A nanobody against a DUF4440 domain-containing protein

The surface this nanobody covers has two parts: a helical stretch near the start of the target, a DUF4440 domain-containing protein from Alphaproteobacteria, and the exposed edge of a neighbouring strand. All structures here are computed, so every effect on binding is a prediction and not a measurement.

Target: MSNSAIQAALNTMQAHVEALNARDPQAIAKTLHFPHYRLSGTEVKVWETPDSYMDDFHRRAGDDWGHTEWGHLRPVQVSADKVHLDVEVKRFNTAGDPLVSFISLWAITQVDGIWAAKLRSSFAKDLS

Starting nanobody: QVQLQESGGGLVQPGGSLRLSCAASGSISSVNTMGWYRQTPGNQRELVATISTGGYAIYADSLKGRFTISRENAENTVYLQMNSLKPEDTAIYYCKYRGYDEWGEAIHYWGQGTQVTVSS

Co-folded model of the target and the binder:
């Protein structure tokens, strides 16, 4: 009981990375609250729809992106309806070689019984 | 701690089939990935297949279509169905578990390995 929010957040993150790797925007949408917000560099980016999220993901990862993995998924602040996760993001090319790794903070929230990611703040470079 | 119990290896003729299983017990995280790697003498372990708790499977490209990985989450058990076996598939097959501890750090465990021999 005490860690049910943590479990929901971890399940959300796993479903999210699986949907991303499958390149399935409908499955991605099930893991995000929209609008979804990202702070990166000096900008806040807002995705209004799953398609806009997927389009921007392909541009940032480049054509050589193969898949993404999570490294650590550390809960740093937890309430009954919100979990802040410290997340290590690892991206690999189609040959399976590392492309980039960075740290991101994700807020996973329960709204109307649905757990999904509302926002994240990433240390990824804007042009990498 | 996670313990891995492998079974299903053995000797089989070319063209035959085997089904490997690996049951994980102990402190199993709700989010984990399990799968199989294999090793021949003088070589590094190579990926065969993995499957996440959500059912997402990854296969080595050369094995796609002949091998199928599946899992039963209620028992934390993964299965590798190996069909159309070739002598080149002869190896020690290692179960691997990747999960998380209570602080969110990734943890890894390997099984002891099970021998698969495909002989003419």
């Amino acid at each position: 009981m005490s860690n049910s929010a943590i479990q929901a957040a971890l399940n959300t993150m796993q479903a999210h990375v699986e949907a991303l790797n499958a390149r399935d925007p409908q499955a991605i949408a099930k893991t995000l609250h929209f609008p979804h917000y990202r702070l990166s560099g000096t900008e806040v980016k807002v995705w209004e729809t799953p398609d806009s999220y997927m389009d921007d993901f392909h541009r940032r990862a480049g054509d050589d992106w193969g898949h993404t993995e999570w490294g650590h998924l550390r809960p740093v602040q937890v309430s009954a309806d919100k979990v802040h996760l410290d997340v290590e993001v690892k991206r690999f090319n189609t040959a399976g070689d590392p492309l980039v790794s960075f740290i991101s903070l994700w807020a996973i929230t329960q709204v109307d019984g649905i757990w999904a990611a509302k926002l994240r703040s990433s240390f990824a470079k804007d042009l990498s | 701690q996670v313990q891995l119990q492998e079974s299903g290896g053995g000797l089989v003729q070319p063209g035959g089939s085997l089904r490997l299983s690996c049951a994980a017990s102990g402190s199993i995280s709700s989010v984990n990935t399990m799968g199989w790697y294999r090793q021949t003498p003088g070589n590094q372990r190579e990926l065969v297949a993995t499957i996440s708790t959500g059912g997402y499977a990854i296969y080595a490209d050369s094995l796609k279509g002949r091998f199928t990985i599946s899992r039963e989450n209620a028992e934390n058990t993964v299965y590798l169905q190996m069909n159309s076996l070739k002598p080149e598939d002869t190896a020690i097959y290692y179960c691997k578990y990747r999960g998380y501890d209570e602080w969110g750090e990734a943890i890894h465990y390997w099984g002891q390995g099970t021998q698969v021999t495909v002989s003419s």

Numbering is sequential along each chain, not by an antibody scheme. Of the binder's three recognition loops, CDR1 and CDR2 meet the helical part and CDR3 meets the strand. Each trial makes substitutions in the working design, the best so far, and is compared with it.

Q: What does p.Tyr56Asn do in the binder's CDR2?

A: Predicted affinity falls steeply, and the substitution is dropped. Tyr56 rests against target Glu18 and Asn21, whereas the variant cannot be placed reliably on the target. A short, polar asparagine probably cannot replace the broad surface of the ring.

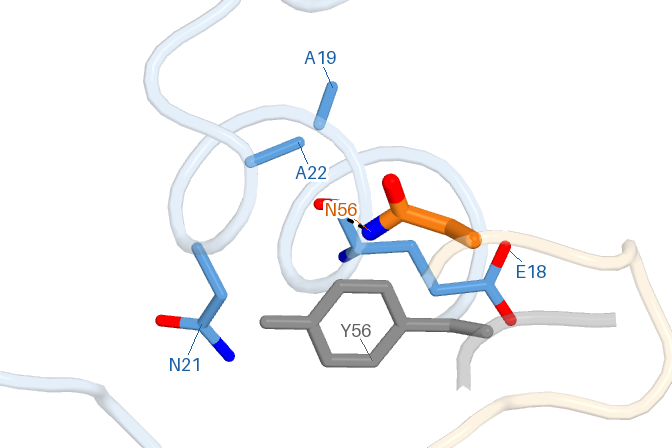
Close-up of p.Tyr56Asn with target Glu18, Ala19, Asn21 and Ala22; old side chains are gray, new ones orange and target residues blue. These views use one predicted model apiece and draw its polar contacts as dashes; some don't hold up in repeat predictions, and the text doesn't count them.

Q: How does p.Arg98Ala, in CDR3, fare?

A: It gives a poorer predicted binder and is not kept. Arg98 hydrogen-bonds to the backbone of target Trp70, which alanine's methyl group cannot do. Losing that link may explain why the modelled binding position becomes uncertain.

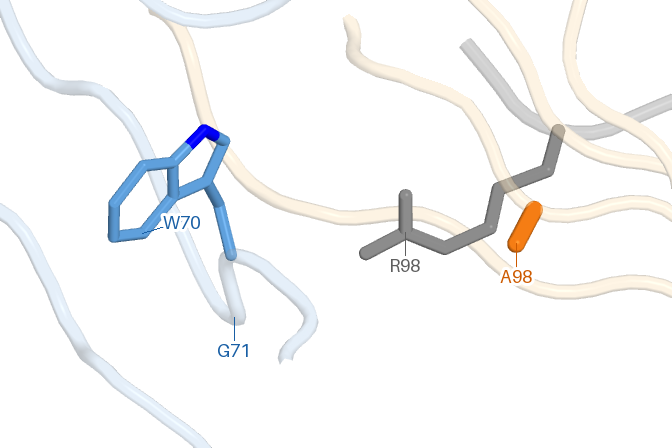
Position 98 in p.Arg98Ala, beside target Trp70 and Gly71.

Q: What follows from p.Gly104Ser, further along CDR3?

A: The substitution is predicted to be damaging, so glycine stays. Gly104 forms a backbone-to-backbone hydrogen bond with target Leu73, and the variant yields no dependable complex. Serine has the same backbone groups, but may suit the loop's shape less well than flexible glycine.

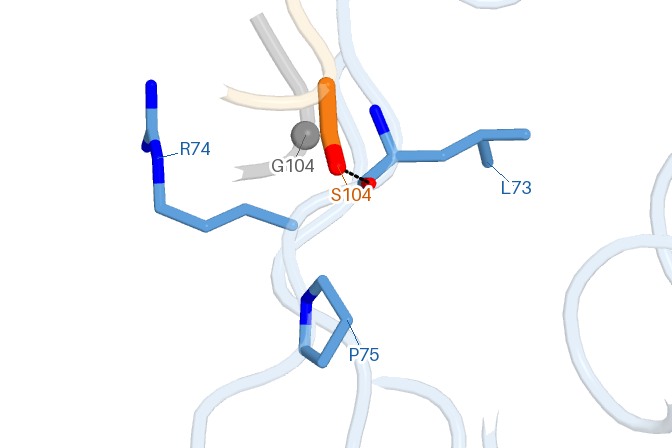
The p.Gly104Ser site with target Leu73, Arg74 and Pro75.

Q: What is the effect of p.Tyr56Leu?

A: Predicted affinity falls, and Tyr56 is retained. The ring's contacts with target Glu18 and Asn21 give way to an unsettled binding position. Leucine is hydrophobic but branched, which suggests that a flat face matters here as well as nonpolar bulk.

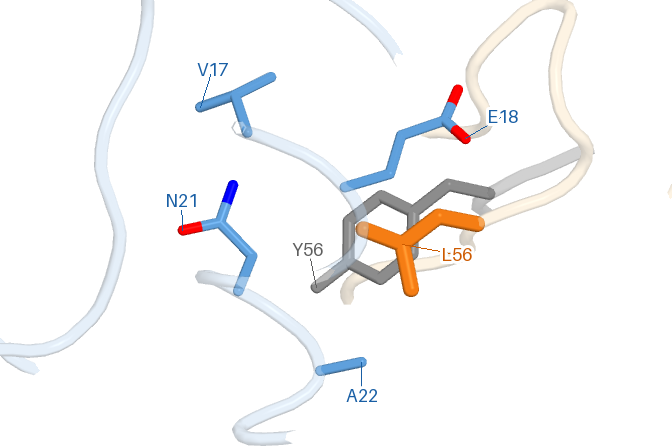
Close-up of p.Tyr56Leu among target Val17, Glu18, Asn21 and Ala22.

Q: How do p.Tyr56His and p.Arg98Ser perform together?

A: The pair makes a poorer predicted binder and is discarded. Histidine offers target Glu18 and Asn21 a smaller, more polar ring, while serine is probably too short to reach the Trp70 backbone as arginine does. No trustworthy complex emerges, and either substitution could be responsible.

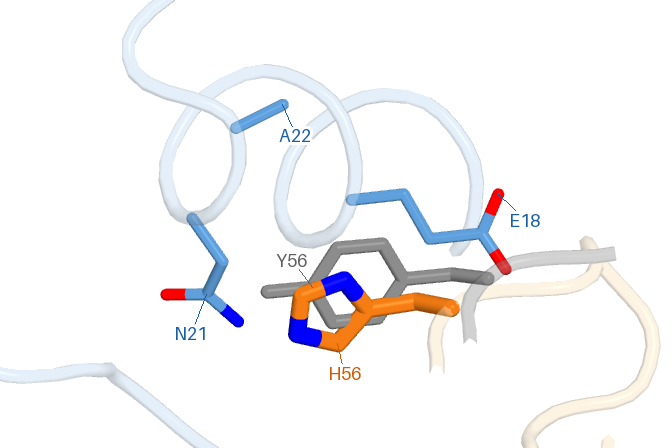
The p.Tyr56His substitution with target Glu18, Asn21 and Ala22.

Q: What about p.Gly54Ser in CDR2 with p.Tyr100Phe in CDR3?

A: This combination is predicted to be damaging, and neither is kept. Gly54 only grazes target Glu18, while Tyr100 hydrogen-bonds to the backbone of target Trp70 and Gly71 and leans on His72 and Leu73. The variant's placement is uncertain. Phenylalanine's missing hydroxyl is a plausible cause, though Ser54 may contribute.

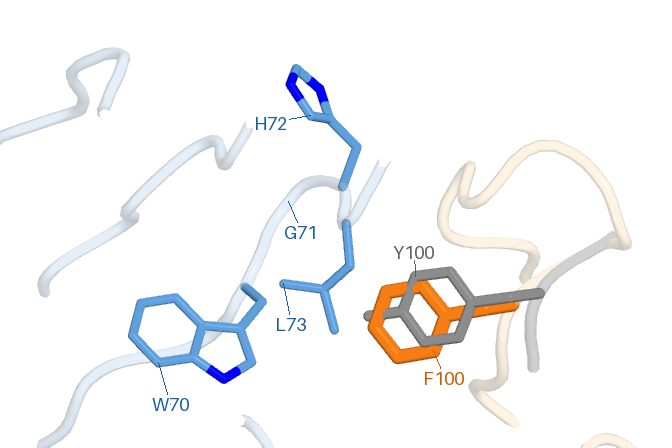
The p.Tyr100Phe substitution beside target Trp70, Gly71, His72 and Leu73.

Q: What happens with p.Ser52Gly in CDR2?

A: Predicted affinity rises sharply, and this becomes the working design. Ser52 hydrogen-bonds to target Glu18, whereas Gly52 hardly reaches Gln14 or Glu18. In exchange, the backbones of binder Gly55 and Tyr56 gain hydrogen bonds to Glu18. Removing the side chain seems to let the loop itself cradle the carboxylate, a group well suited to backbone NH donors.

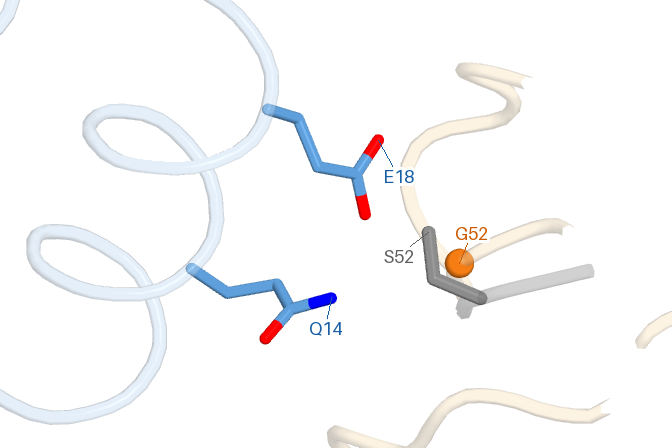
Close-up of p.Ser52Gly with target Gln14 and Glu18.

Q: What comes of combining p.Gly52Arg and p.Ile58Pro in CDR2?

A: The result is a much poorer predicted binder, so both are dropped. Gly52 lies near target Gln14 and Glu18, and Ile58 touches His67; the variant has no reliable position. Arginine might crowd Glu18 despite its complementary charge, and proline might distort the backbone. The trial cannot separate these effects.

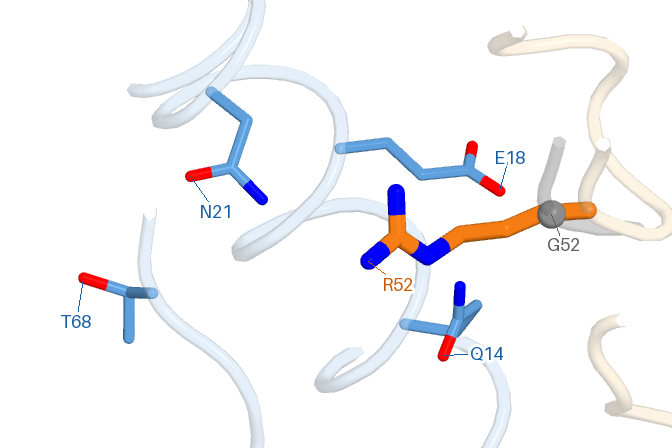
The p.Gly52Arg substitution with target Gln14, Glu18, Asn21 and Thr68.

Q: How does the design respond to p.Thr53Ile in CDR2?

A: The substitution is predicted to be tolerated, without a gain, and is not carried forward. Thr53 just brushes target Gln14 and Glu18. Ile53 presses against Gln14 and makes a backbone hydrogen bond to Glu18, but these added contacts bring no evident benefit.

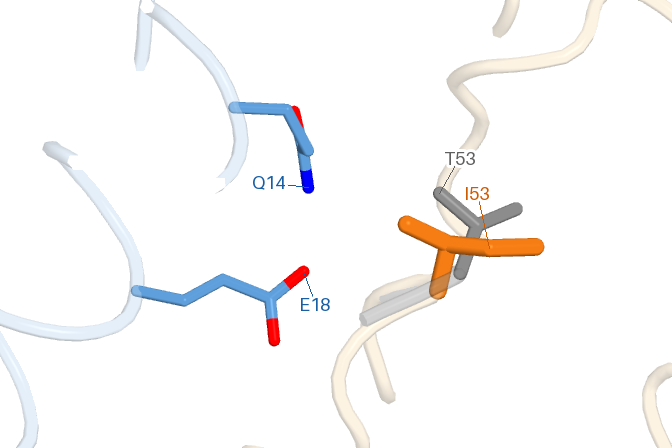
Position 53 in p.Thr53Ile, next to target Gln14 and Glu18.

Q: What does p.Glu105Ala do in CDR3?

A: It is predicted to be advantageous and joins the working design. Glu105 lies against target Arg74 and forms a salt bridge with it, while Ala105 only skims Gly71, His72 and Arg74. Elsewhere, the binder's Asn32 backbone and Thr33 gain hydrogen bonds to target Gln14, and Arg98 settles against Glu69. Binder Tyr56 loses its packing and hydrogen bond with target Asn21, and Ile58 leaves His67. The binder appears to reseat itself in a way that outweighs the lost salt bridge.

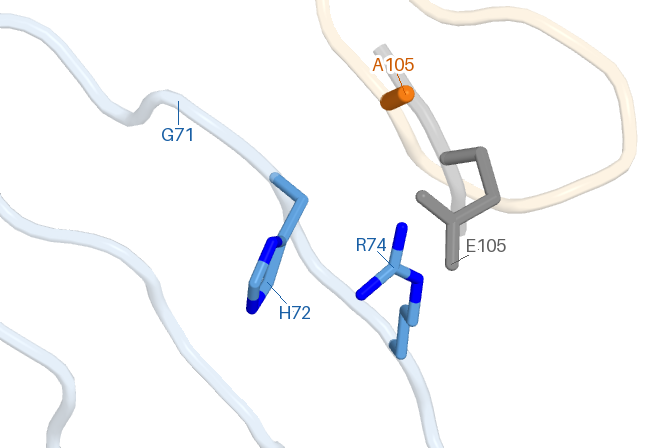
Close-up of p.Glu105Ala with target Gly71, His72 and Arg74.

Q: How does p.Val31Gln fare in CDR1?

A: Predicted affinity falls a long way, and valine stays. Val31 nestles against target Leu10 and Gln14, but with glutamine the complex cannot be modelled with confidence. A longer, polar side chain is probably a poor match for the hydrophobic spot at Leu10.

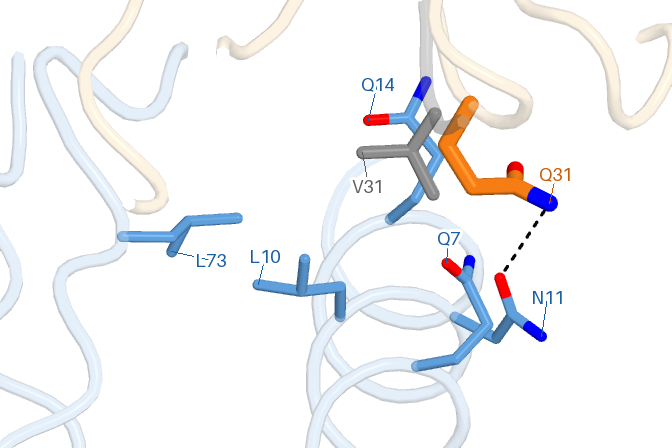
The p.Val31Gln site with target Gln7, Leu10, Asn11, Gln14 and Leu73.

Q: What is the effect of p.Gly54Arg?

A: Predicted affinity is essentially unchanged, and the working design keeps Gly54. Both residues make a backbone hydrogen bond to target Glu18. Arginine also lies along Gln14, Ala15 and Glu18, and binder Tyr100 gains a hydrogen bond to the target's Trp70 backbone. There is evidently room for a long side chain, though the extra contacts yield no net gain.

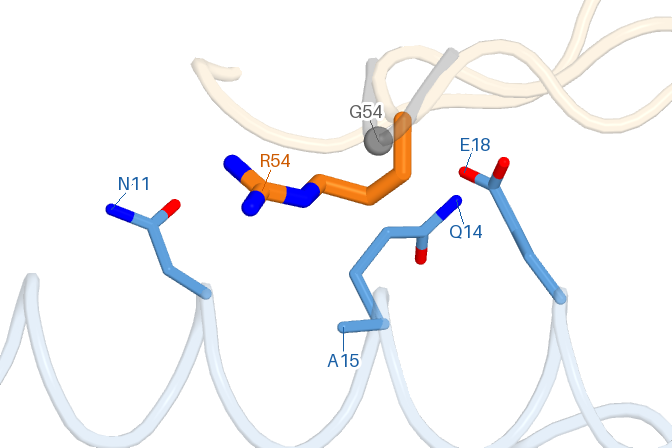
Close-up of p.Gly54Arg with target Asn11, Gln14, Ala15 and Glu18.

Q: And p.Gly55Asn, at the next position?

A: It is an equally good predicted binder and is not adopted. Asn55 preserves the backbone hydrogen bond that Gly55 makes to target Glu18. Asparagine can take many of the turn conformations that glycine favors, which may explain the tolerance.

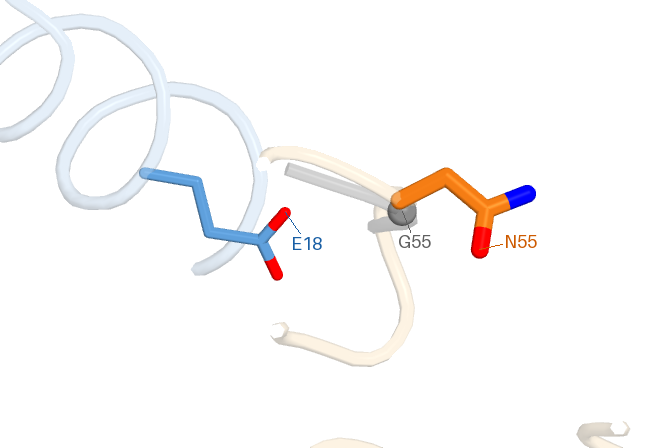
The p.Gly55Asn substitution beside target Glu18.

Q: What happens when p.Gly54Arg is paired with p.Tyr56Phe?

A: The pair gives a better predicted binder, and both enter the working design. Arg54 keeps glycine's backbone hydrogen bond to target Glu18 and adds packing against Asn11, Gln14, Ala15 and Glu18. Phe56 retains tyrosine's backbone bond to Glu18 and its contacts with Glu18, Ala22, Asp24 and Ala27, and also reaches Ala19. A ring without a hydroxyl may suit this alanine-rich patch. Since p.Gly54Arg alone is neutral, the gain likely comes from Phe56 or from the two acting together.

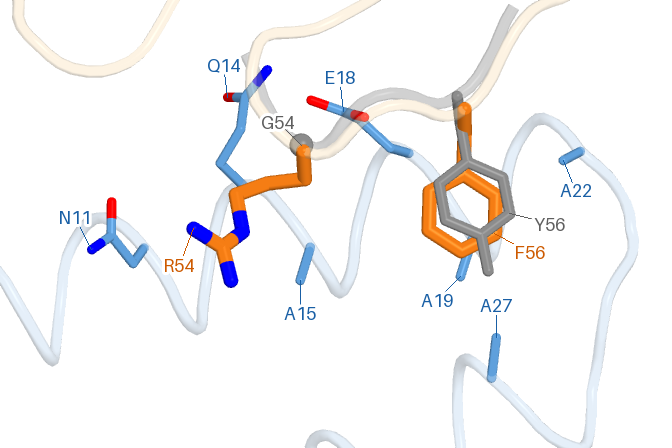
Close-up of p.Tyr56Phe and p.Gly54Arg with target Asn11, Gln14, Ala15, Glu18, Ala19, Ala22 and Ala27.

Q: What does p.Gly104Trp do?

A: Predicted affinity falls, so Gly104 remains. Tryptophan keeps the backbone bond to target Leu73 and adds contacts with Leu10, Leu73, Arg74 and Pro75, while binder Val31 gains one with Asn11. However, binder Thr53 and Arg54 lose their backbone hydrogen bonds to target Glu18, and Arg54 leaves Gln14. As with serine, a side chain here may disturb the loop's fit, this time apparently at a cost to CDR2.

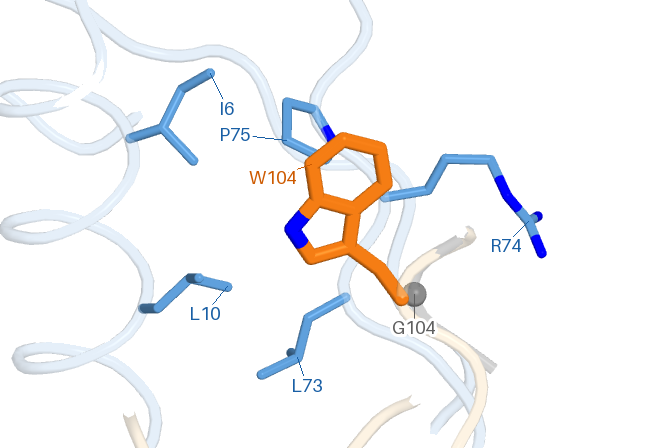
The p.Gly104Trp site with target Ile6, Leu10, Leu73, Arg74 and Pro75.

Q: How do p.Trp103Tyr and p.Ala105Asp perform together in CDR3?

A: They are predicted to be tolerated, with no improvement, and are left out. Trp103 makes a backbone hydrogen bond to target Arg74, whereas Tyr103 has little contact with it. Asp105 replaces alanine's faint contacts with a salt bridge to Arg74. The effects may cancel, or both may be minor.

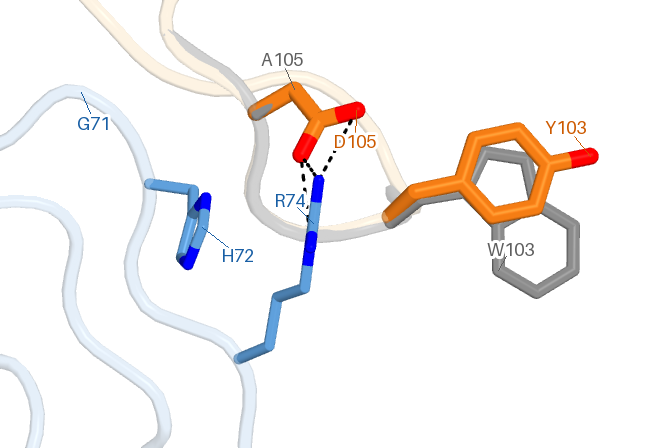
Close-up of p.Trp103Tyr and p.Ala105Asp with target Gly71, His72 and Arg74.

Q: What follows from p.Val31Ile together with p.Gly52Ser?

A: The pair is predicted to be severely damaging and is rejected. Ile31 touches target Leu10 and Gln14 just as valine does. Ser52 hydrogen-bonds to Glu18, which glycine only grazes; binder Arg54 gains a salt bridge to Glu18, and Ile58 meets target His67. Yet binder Asn32 and Thr33 lose their hydrogen bonds to Gln14, and Thr53 loses its backbone bond to Glu18. Serine is the likelier cause, given the earlier predicted gain on removing it, but Ile31 is not tested alone.

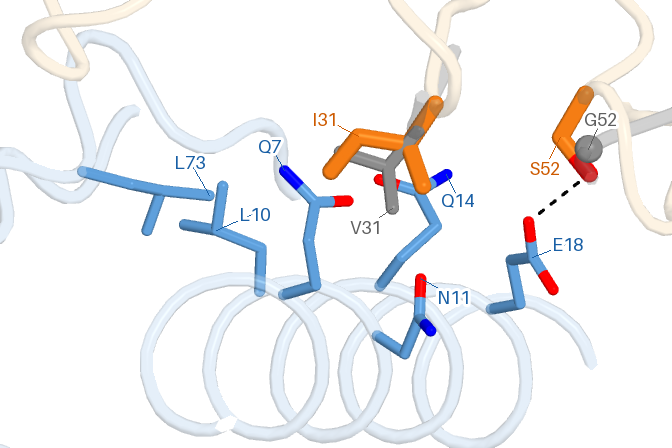
Close-up of p.Val31Ile and p.Gly52Ser with target Gln7, Leu10, Asn11, Gln14, Glu18 and Leu73.

The best design overall carries p.Ser52Gly, p.Gly54Arg, p.Tyr56Phe and p.Glu105Ala. It is a far better predicted binder than the starting nanobody, and its interface is modelled with confidence.

Final nanobody: QVQLQESGGGLVQPGGSLRLSCAASGSISSVNTMGWYRQTPGNQRELVATIGTRGFAIYADSLKGRFTISRENAENTVYLQMNSLKPEDTAIYYCKYRGYDEWGAAIHYWGQGTQVTVSS

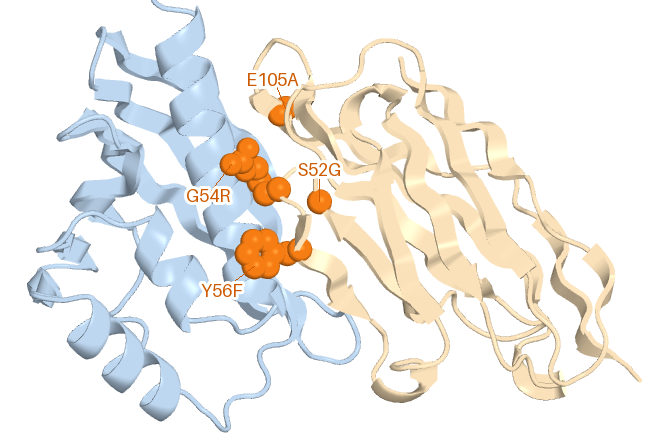
The whole final complex, with the target pale blue, the binder pale orange and side chains that differ from the start as orange spheres.

On the helical side, the predictions favor a binder that surrounds target Glu18 with backbone hydrogen bonds from positions 53 to 56, with glycine at 52 apparently making room. Position 56 suits a flat aromatic ring, with phenylalanine covering target Ala19, Ala22 and Ala27 in the best design. Positions 53, 54 and 55 accept isoleucine, arginine and asparagine respectively. In CDR1, compact, hydrophobic Val31 fits against target Leu10, while Ser30 hydrogen-bonds to Gln7, and Asn32 and Thr33 to Gln14.

Along the strand, the predictions favor keeping the long Arg98 against target Glu69, and Tyr100 bonded to the Trp70 backbone, although tyrosine is never replaced on its own. Binder Gly104 and Ala106 pair backbone to backbone with target Leu73 and Gly71. Alanine is preferred to glutamate at 105, and a salt bridge to target Arg74 appears dispensable.

The modelled results argue against side chains at 52 or 104, glutamine at 31, non-aromatic residues at 56 and a shortened side chain at 98. They also caution against adding a local contact at the expense of the hydrogen bonds around target Gln14 and Glu18.